The surface that this nanobody covers on the UPF0102 protein BUL40_00020 consists of one face of an N-terminal helix, a neighbouring strand and the loop leading into that strand. Every structure and verdict on binding described here is a prediction, untested by experiment.

Target sequence: MGQHNEFGRQGEQLAVDFLNKKGYRILERNYRYLKAEIDILALKEDTLAVVEVKTRSSNYLQDILETVSSKKMKLLVAAADNYITNIDLDLDVRFDVITILKEKQGFKINHVENAFYHF

Starting nanobody: EVQLVESGGGLVQAGGSLRLSCAASGFTFSSHEMGWYRQAPGKQRVVVASINTRGNIYYPDSVKGRFTISRDNAKNTVYLQMNSLKPEDTAVYYCAKYDFGPDWYLHWGQGTQVTVSS

Predicted complex (target, then binder):
Amino acid sequence: MGQHNEFGRQGEQLAVDFLNKKGYRILERNYRYLKAEIDILALKEDTLAVVEVKTRSSNYLQDILETVSSKKMKLLVAAADNYITNIDLDLDVRFDVITILKEKQGFKINHVENAFYHF
Amino acid sequence: EVQLVESGGGLVQAGGSLRLSCAASGFTFSSHEMGWYRQAPGKQRVVVASINTRGNIYYPDSVKGRFTISRDNAKNTVYLQMNSLKPEDTAVYYCAKYDFGPDWYLHWGQGTQVTVSS
């Protein structure tokens, strides 16, 4: 109940911390455009990473590709295009997933670059 | 077994200072990046400082200029000096150990309470 909501929020914060340590600059969190919401927009050099954060229990068996539907992908692309249009920068857009798995004494964090394609 | 034991927390008035310590064991301390996280009531646990094996340091803007992380590899200890404390700094402070590889692992200690009264 409340712990699941807290786990998701904690996972997003861990993803932000992780990206900062990898040299990304966090531009936005929970960026909204129309019906789309991007969890994290992060910049490193000329690459704008559109990041989806997924938190997992230790007993899951799931295909990461099945966690982002084609409808959701279209929404994320539209939101990213809107963001880029508003900031007048020439950036390469990349769509990533960060997975957060709770462990006994901490967390396992995995960053999948280019986790899904544009339309 | 990895053990991270925080100490030095307590009650302090705004504007005051505290120094936290974290005694580490169960791993090769000098080979790992270390850090401090904090969690205020109802909030997420967030990083407030980290220091890598080469001495490079990170602080978020909220504590930059007020907090100082350091490490003593001879004593397997990481420190957090907290100056100019504000009520907003009230939280449980956790020592953290990073394992970097293809996947990253983050381990926390049990935490020490810091309470800043106005």
């Amino acid at each position: 109940m409340g712990q699941h909501n807290e786990f998701g929020r904690q996972g997003e914060q861990l993803a932000v911390d992780f990206l900062n340590k990898k040299g990304y600059r966090i531009l936005e969190r929970n960026y909204r455009y129309l019906k789309a919401e991007i969890d994290i927009l992060a910049l490193k050099e000329d690459t704008l990473a559109v990041v989806e954060v997924k938190t997992r229990s230790s007993n899951y068996l799931q295909d990461i590709l099945e966690t982002v539907s084609s409808k959701k992908m279209k929404l994320l692309v539209a939101a990213a295009d809107n963001y880029i249009t508003n900031i007048d920068l020439d950036l390469d857009v990349r769509f990533d997933v960060i997975t957060i798995l709770k462990e006994k004494q901490g967390f396992k964090i995995n960053h999948v670059e280019n986790a899904f394609y544009h339309f | 077994e990895v053990q991270l034991v925080e100490s030095g927390g307590g009650l302090v008035q705004a504007g005051g200072s505290l120094r936290l310590s974290c005694a580490a064991s169960g791993f090769t301390f000098s080979s790992h990046e270390m850090g401090w996280y904090r969690q205020a009531p109802g909030k997420q646990r967030v990083v407030v400082a980290s220091i890598n094996t080469r001495g490079n340091i990170y602080y978020p803007d909220s504590v930059k200029g007020r907090f100082t992380i350091s490490r003593d590899n001879a004593k397997n200890t990481v420190y957090l000096q907290m100056n100019s404390l504000k009520p907003e700094d009230t939280a449980v402070y956790y020592c953290a150990k990073y394992d970097f590889g293809p996947d990253w692992y983050l381990h926390w200690g049990q935490g020490t309470q810091v309470t800043v009264s106005s």

Numbering is sequential along each chain and follows no antibody scheme. In the starting complex, binder framework residues Q44 to V47 lie along the target helix from R9 to D17, while binder E33, S50 and Y98 gather around target K21. CDR3 follows the strand, with binder W104 and L106 forming backbone hydrogen bonds to target I109 and F107, respectively.

## Mutant 1: S50D and W104Y

Assuming the binder acquires S50D and W104Y, the complex is predicted to be more stable. In CDR2, S50 hydrogen-bonds to target K21, whereas D50 packs against the lysine and forms a salt bridge with it. In CDR3, Y104 retains the tryptophan's backbone hydrogen bond and its packing against target F18 and I109, gives up packing against K21 and K22, and hydrogen-bonds to K21. Better polar partners for this lysine may explain the gain, although neither substitution is isolated. Both enter the running best.

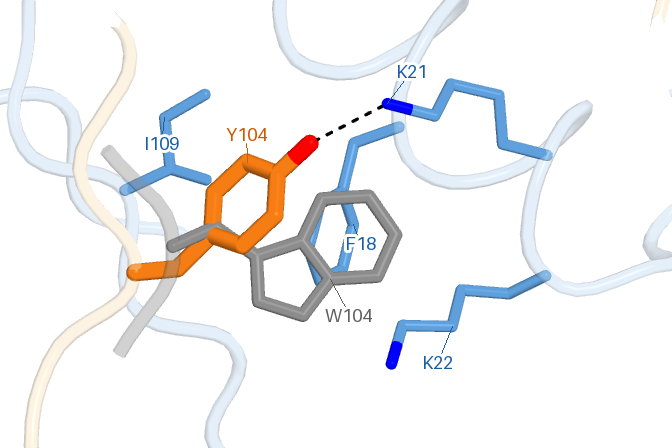
W104Y is shown with the old side chain in gray, the new one in orange, and target F18, K21, K22 and I109 in blue. Only one of the repeated predictions is pictured each time, with dashes for its possible hydrogen bonds; the text counts only contacts that most of the models share.

## Mutant 2: D103E, Y104R and Y105V

D103E, Y104R and Y105V are expected to weaken the complex greatly. In the running best, binder D103 and Y105 both contact target K108, and Y104 rests against target F18 and I109. The mutant cannot be placed reliably, so its contacts are unknown, but arginine plausibly suits neither that hydrophobic patch nor the nearby lysines. The substitutions are dropped.

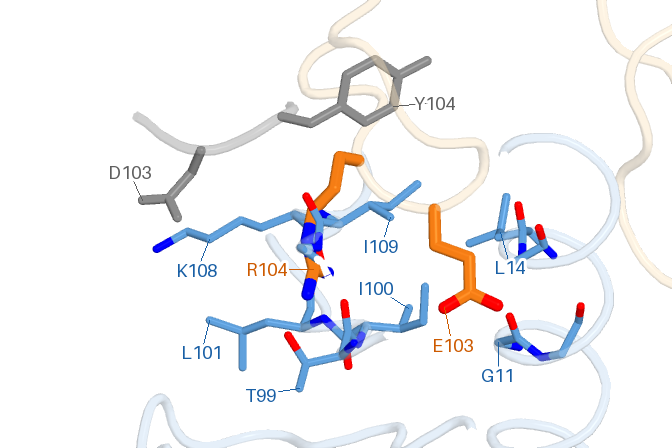
Y104R and D103E are laid onto the earlier design's pose, near target L14, L101, K108, I109 and N110.

## Mutant 3: Y98E, D103T and Y105E

With Y98E, D103T and Y105E in CDR3, the nanobody is predicted to bind better than the running best. E98 replaces the tyrosine's hydrogen bond to target K21 with a salt bridge. Around the same lysine, binder Y37 gains a hydrogen bond and binder E33 loses its salt bridge. T103 still packs against target K108 but forfeits the aspartate's salt bridge to it and hydrogen bond to target N110, while E105 packs against K108 as the tyrosine did. The rearrangement around K21 may outweigh these losses, and all three substitutions are carried forward.

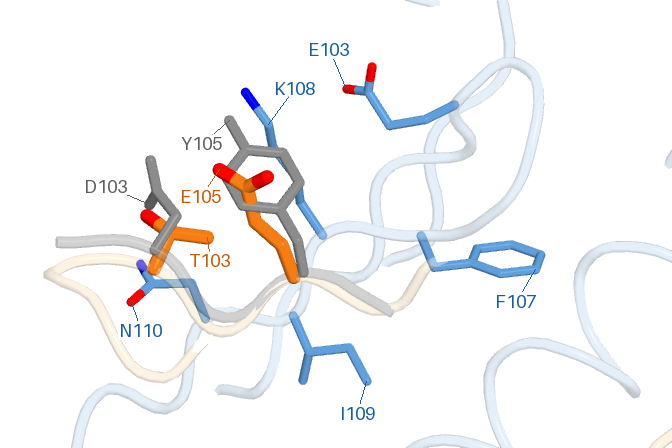
D103T and Y105E appear beside target F107, K108, I109 and N110.

## Mutant 4: D50E and E105H

Modelling suggests that D50E and E105H severely hinder recognition of the target. Binder D50 pairs with target K21 and binder E105 lies against target K108, but no dependable arrangement emerges for their replacements. The longer glutamate may fit poorly beside K21, and histidine removes a negative charge near K108. The running best stands.

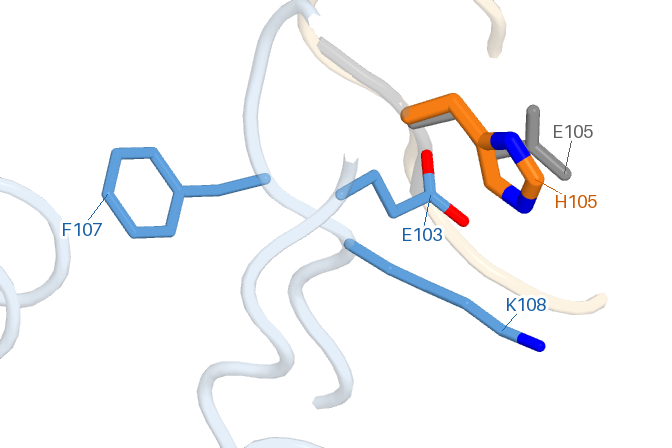
E105H is shown with target E103, F107 and K108.

## Mutant 5: T103D and Y104L

Once T103D and Y104L are introduced, the nanobody is predicted to bind far more loosely, and its position becomes uncertain. T103D restores an aspartate that formed a salt bridge with target K108 in earlier designs, so suspicion falls on Y104L, though without proof. Leucine has neither the flat ring that meets target F18 and I109 nor the hydroxyl to reach K21. Neither change is kept.

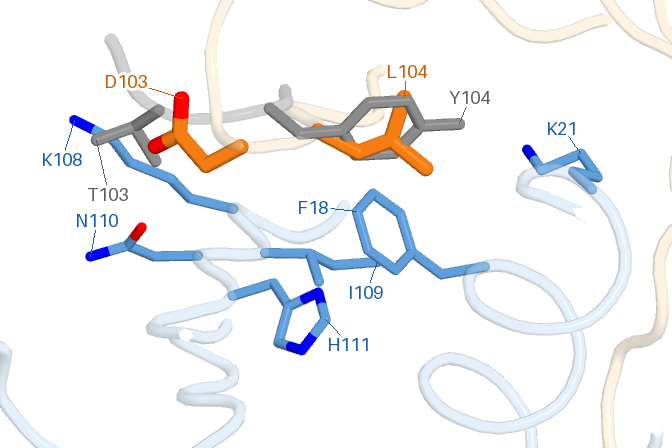
Y104L and T103D appear with target F18, K21, K108, I109 and N110.

## Mutant 6: Y58N, F100R and L106T

If Y58N, F100R and L106T are made, computed binding falls sharply. In the running best, Y58 of CDR2 rests on target N20 and K21, binder F100 grazes target F18 and K22, and binder L106 pairs with the backbone of target F107. The mutant's geometry is unresolved, but losing the ring at 58 or bringing a positive charge near K22 could each be costly. It is set aside.

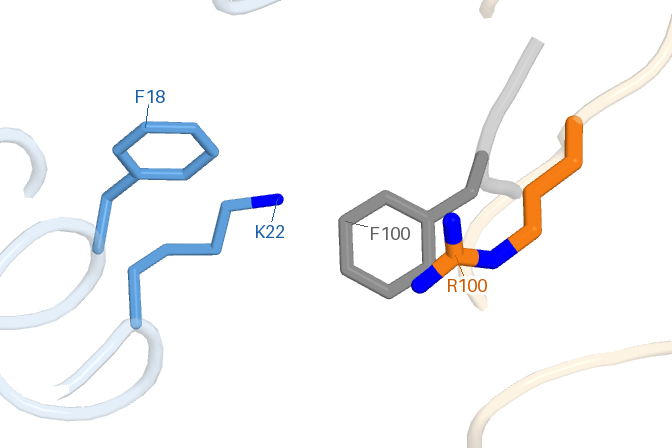
F100R is laid onto the earlier design's pose beside target F18 and K22.

## Mutant 7: P102W, Y104T and L106V

Should the binder acquire P102W, Y104T and L106V, the complex is predicted to be much less stable. W102, like the proline, only brushes target N110. V106 keeps the backbone hydrogen bond to target F107 and adds packing against it. T104 keeps its backbone bond and its contact with target F18, but loses the packing against I109 and the hydrogen bond to K21. Backbone pairing therefore seems insufficient without a suitable side chain at 104. Mutant 3 remains the running best.

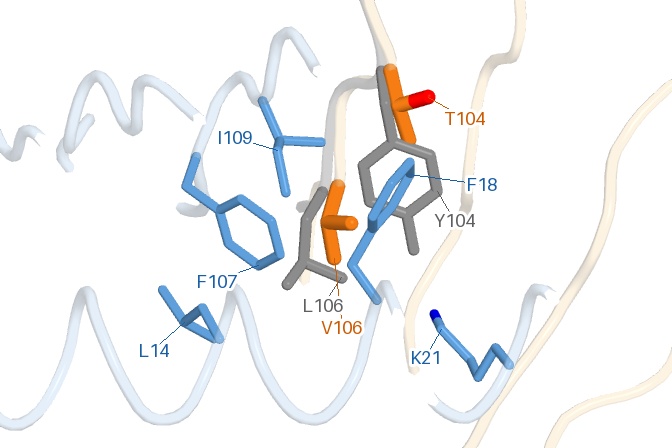
Y104T and L106V are shown among target L14, F18, K21, F107 and I109.

## Mutant 8: E98M, Y104H, E105Q and L106R

E98M, Y104H, E105Q and L106R are expected to weaken the complex markedly, and no trustworthy binding mode is found. Methionine cannot reproduce the salt bridge from binder E98 to target K21, and histidine offers target F18 and I109 a smaller, more polar ring. Removing two acids while adding an arginine probably also suits this lysine-bearing surface poorly. None of these changes is retained.

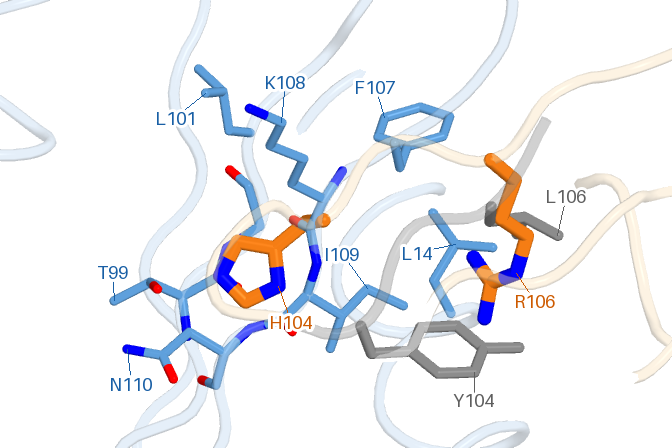
Y104H and L106R are overlaid on the earlier design's pose, near target L14, F107, K108 and I109.

## Mutant 9: D50W, Y58S, E105D and H107L

Carrying D50W, Y58S, E105D and H107L, the nanobody is predicted to be a poorer binder than the running best. W50 still packs against target K21 but cannot form a salt bridge, and S58 loses the tyrosine's hold on target N20 and K21. In CDR3, D105 gains a salt bridge to target K108, and L107 meets target Q105 as the histidine did. The losses on the helix appear to exceed the gain on the strand, and the mutant is dropped.

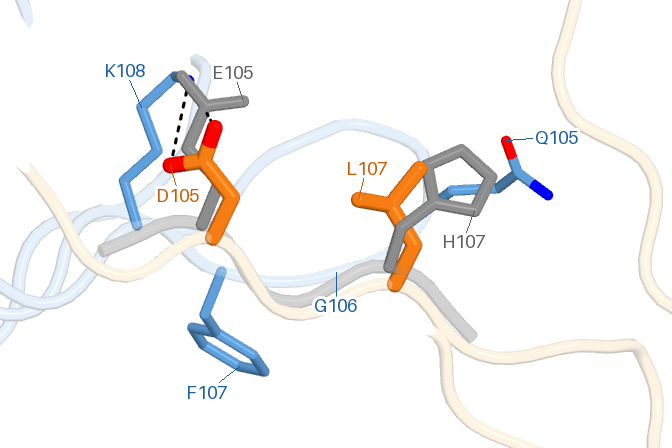
E105D and H107L appear alongside target Q105, G106, F107 and K108.

## Mutant 10: Y58L, T103Q, Y104K and H107Q

The model suggests that Y58L, T103Q, Y104K and H107Q strongly impair recognition. The original residues contact the target at N20 and K21, at K108, at F18 and I109, and at Q105, respectively; the new ones cannot be located with confidence. Losing both aromatic rings and placing a lysine near target K21 are plausible causes. The running best is unchanged.

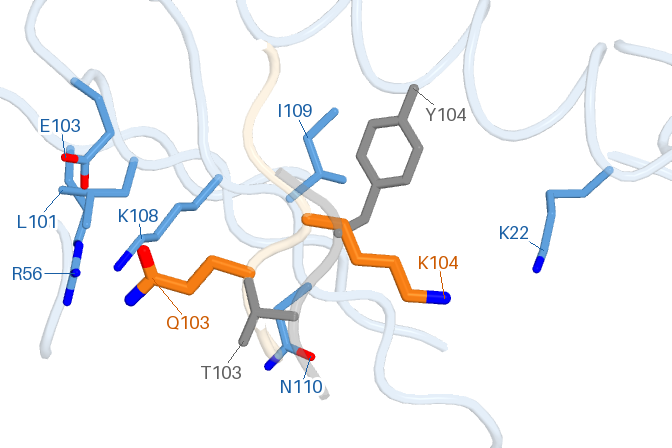
Y104K and T103Q are laid onto the earlier design's pose, with target K22, K108, I109 and N110.

## Mutant 11: R54G, D99H, F100Y and P102G

Once R54G, D99H, F100Y and P102G are introduced, the nanobody is predicted to bind more tightly. Position 54 in CDR2 and position 99 in CDR3 have no persistent target contact before or after. The faint contacts of binder F100 with target F18 and K22, and of binder P102 with target N110, disappear. Direct contacts thus do not explain the gain, which might reflect altered loop conformation. All four substitutions pass into the running best.

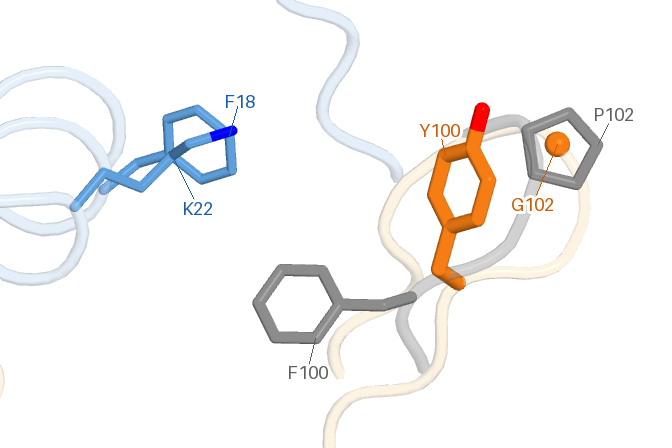
F100Y and P102G are shown with target F18 and K22.

## Mutant 12: T103P, Y104H, E105D and L106D

If T103P, Y104H, E105D and L106D are made, predicted binding drops steeply. This segment runs along the target strand, with binder Y104 and L106 bonded to the backbones of target I109 and F107. The mutant has no well-defined placement. Proline may distort the segment, while histidine and aspartate bring polarity to a largely hydrophobic part of the target. The substitutions are discarded.

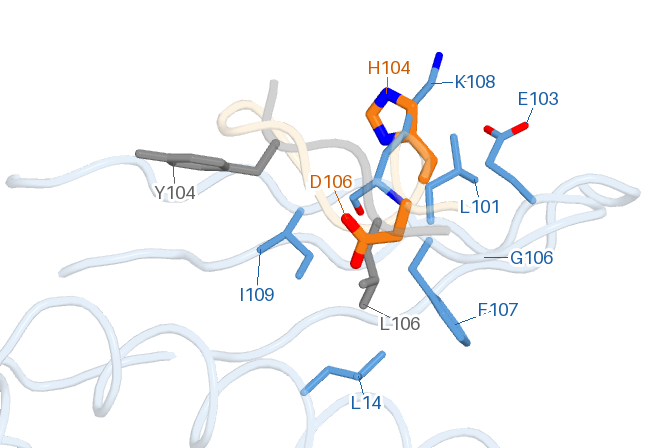
Y104H and L106D are superimposed on the earlier design's pose, near target L14, F107, K108 and I109.

## Mutant 13: E98R, Y104D, E105D and L106V

Assuming the binder takes on E98R, Y104D, E105D and L106V, the modelled complex is far less stable. The new contacts cannot be read reliably, but R98 would put a positive charge where glutamate pairs with target K21, and D104 would present a small, charged group where tyrosine covers target F18 and I109. Mutant 11 remains the running best.

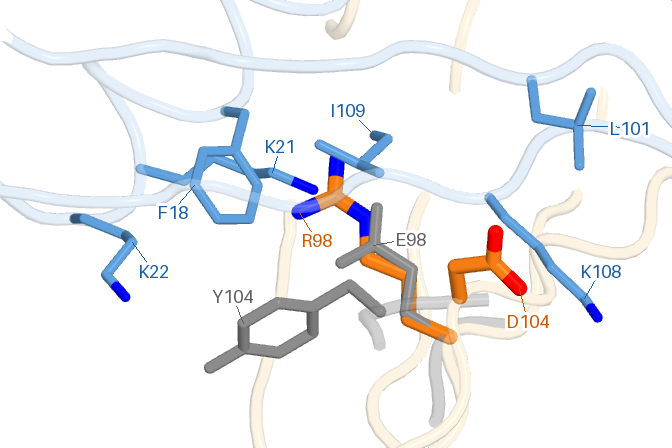
E98R and Y104D are laid onto the earlier design's pose among target F18, K21, K22 and I109.

## Mutant 14: D50S and T103V

D50S and T103V are expected to leave the strength of the complex about the same. S50 loses the salt bridge and only skims target K21, whereas V103 packs against target K108 and N110, where threonine merely grazed K108 and I109. The effects may cancel, or the salt bridge at 50 may matter less now that binder E98 also pairs with K21. The running best keeps D50 and T103.

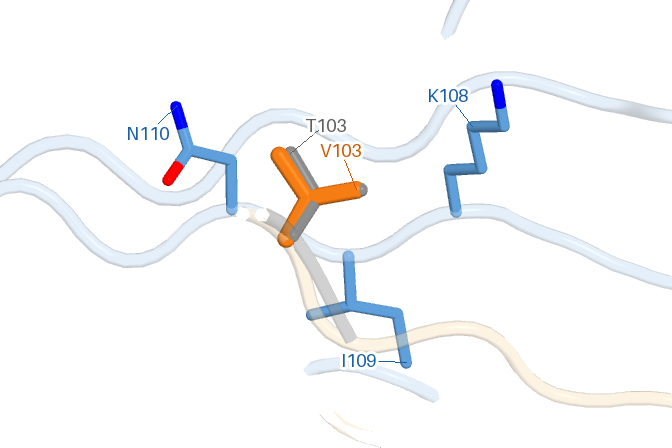
T103V appears beside target K108, I109 and N110.

## Mutant 15: Y58H, T103N, E105L and L106M

With Y58H, T103N, E105L and L106M, the nanobody is predicted to be a much poorer binder than the running best. The substitutions alter the ring that lies on target N20 and K21, remove the acid beside target K108, and change both the light contact at 103 and the residue paired with target F107. Without a reliable structure, the contacts cannot say which matters. None is carried forward.

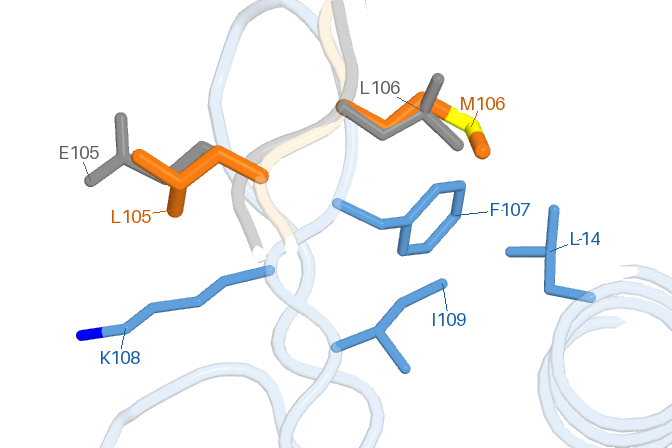
L106M and E105L are shown with target L14, F107, K108 and I109.

## Mutant 16: D50W, Y58L, E98Y and Y104M

Modelling suggests that D50W, Y58L, E98Y and Y104M greatly hinder recognition, leaving the binder's position in doubt. They remove the acids that form salt bridges with target K21, together with the tyrosines that cover target N20, K21, F18 and I109. This combined loss probably accounts for the result, and the mutant is rejected.

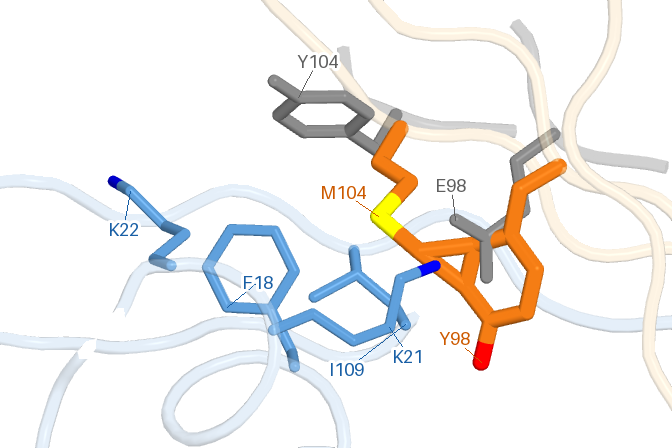
Y104M and E98Y appear with target F18, K21, K22 and I109.

## What the target asks of a binder

The best design overall is mutant 11, which has a confidently modelled interface and is predicted to bind far better than the starting nanobody. It carries S50D, R54G, Y98E, D99H, F100Y, P102G, D103T, W104Y and Y105E.

Final nanobody: EVQLVESGGGLVQAGGSLRLSCAASGFTFSSHEMGWYRQAPGKQRVVVADINTGGNIYYPDSVKGRFTISRDNAKNTVYLQMNSLKPEDTAVYYCAKEHYGGTYELHWGQGTQVTVSS

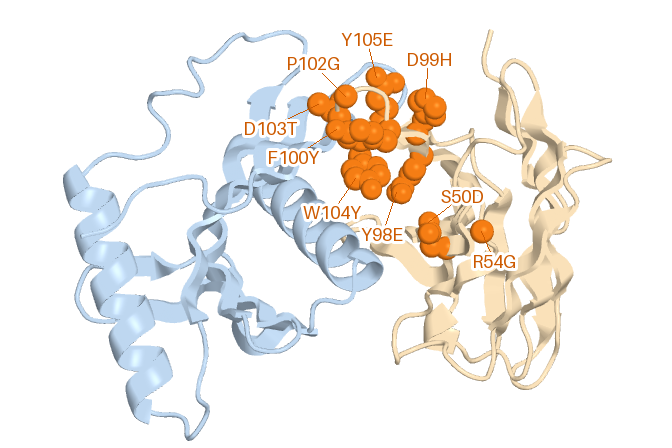
The whole final complex shows the target in pale blue and the binder in pale orange, with side chains that differ from the start as orange spheres.

On the helix, the predictions favor surrounding target K21 with acidic and aromatic side chains: binder D50 and E98 for salt bridges, Y37 for a hydrogen bond and Y58 for packing. Serine at 50 is tolerated, at least alongside V103. On the strand, they favor backbone pairing through binder Y104 and L106, with the tyrosine covering target F18 and I109 and binder E105 lying against target K108. Position 103 appears more permissive. Binder Q44 to V47 along the helix, H107 against target Q105, and W108 against target L14 and F107 complete the interface, although the framework residues are never varied.

The predictions disfavor removing the acids around target K21 together, or introducing positive charge at binder positions 98, 104 and 106. Every mutant that replaces Y58, Y104 or L106 also fares worse. Each of these includes other substitutions, so the case for keeping the two tyrosines and the leucine is an inference from a consistent pattern.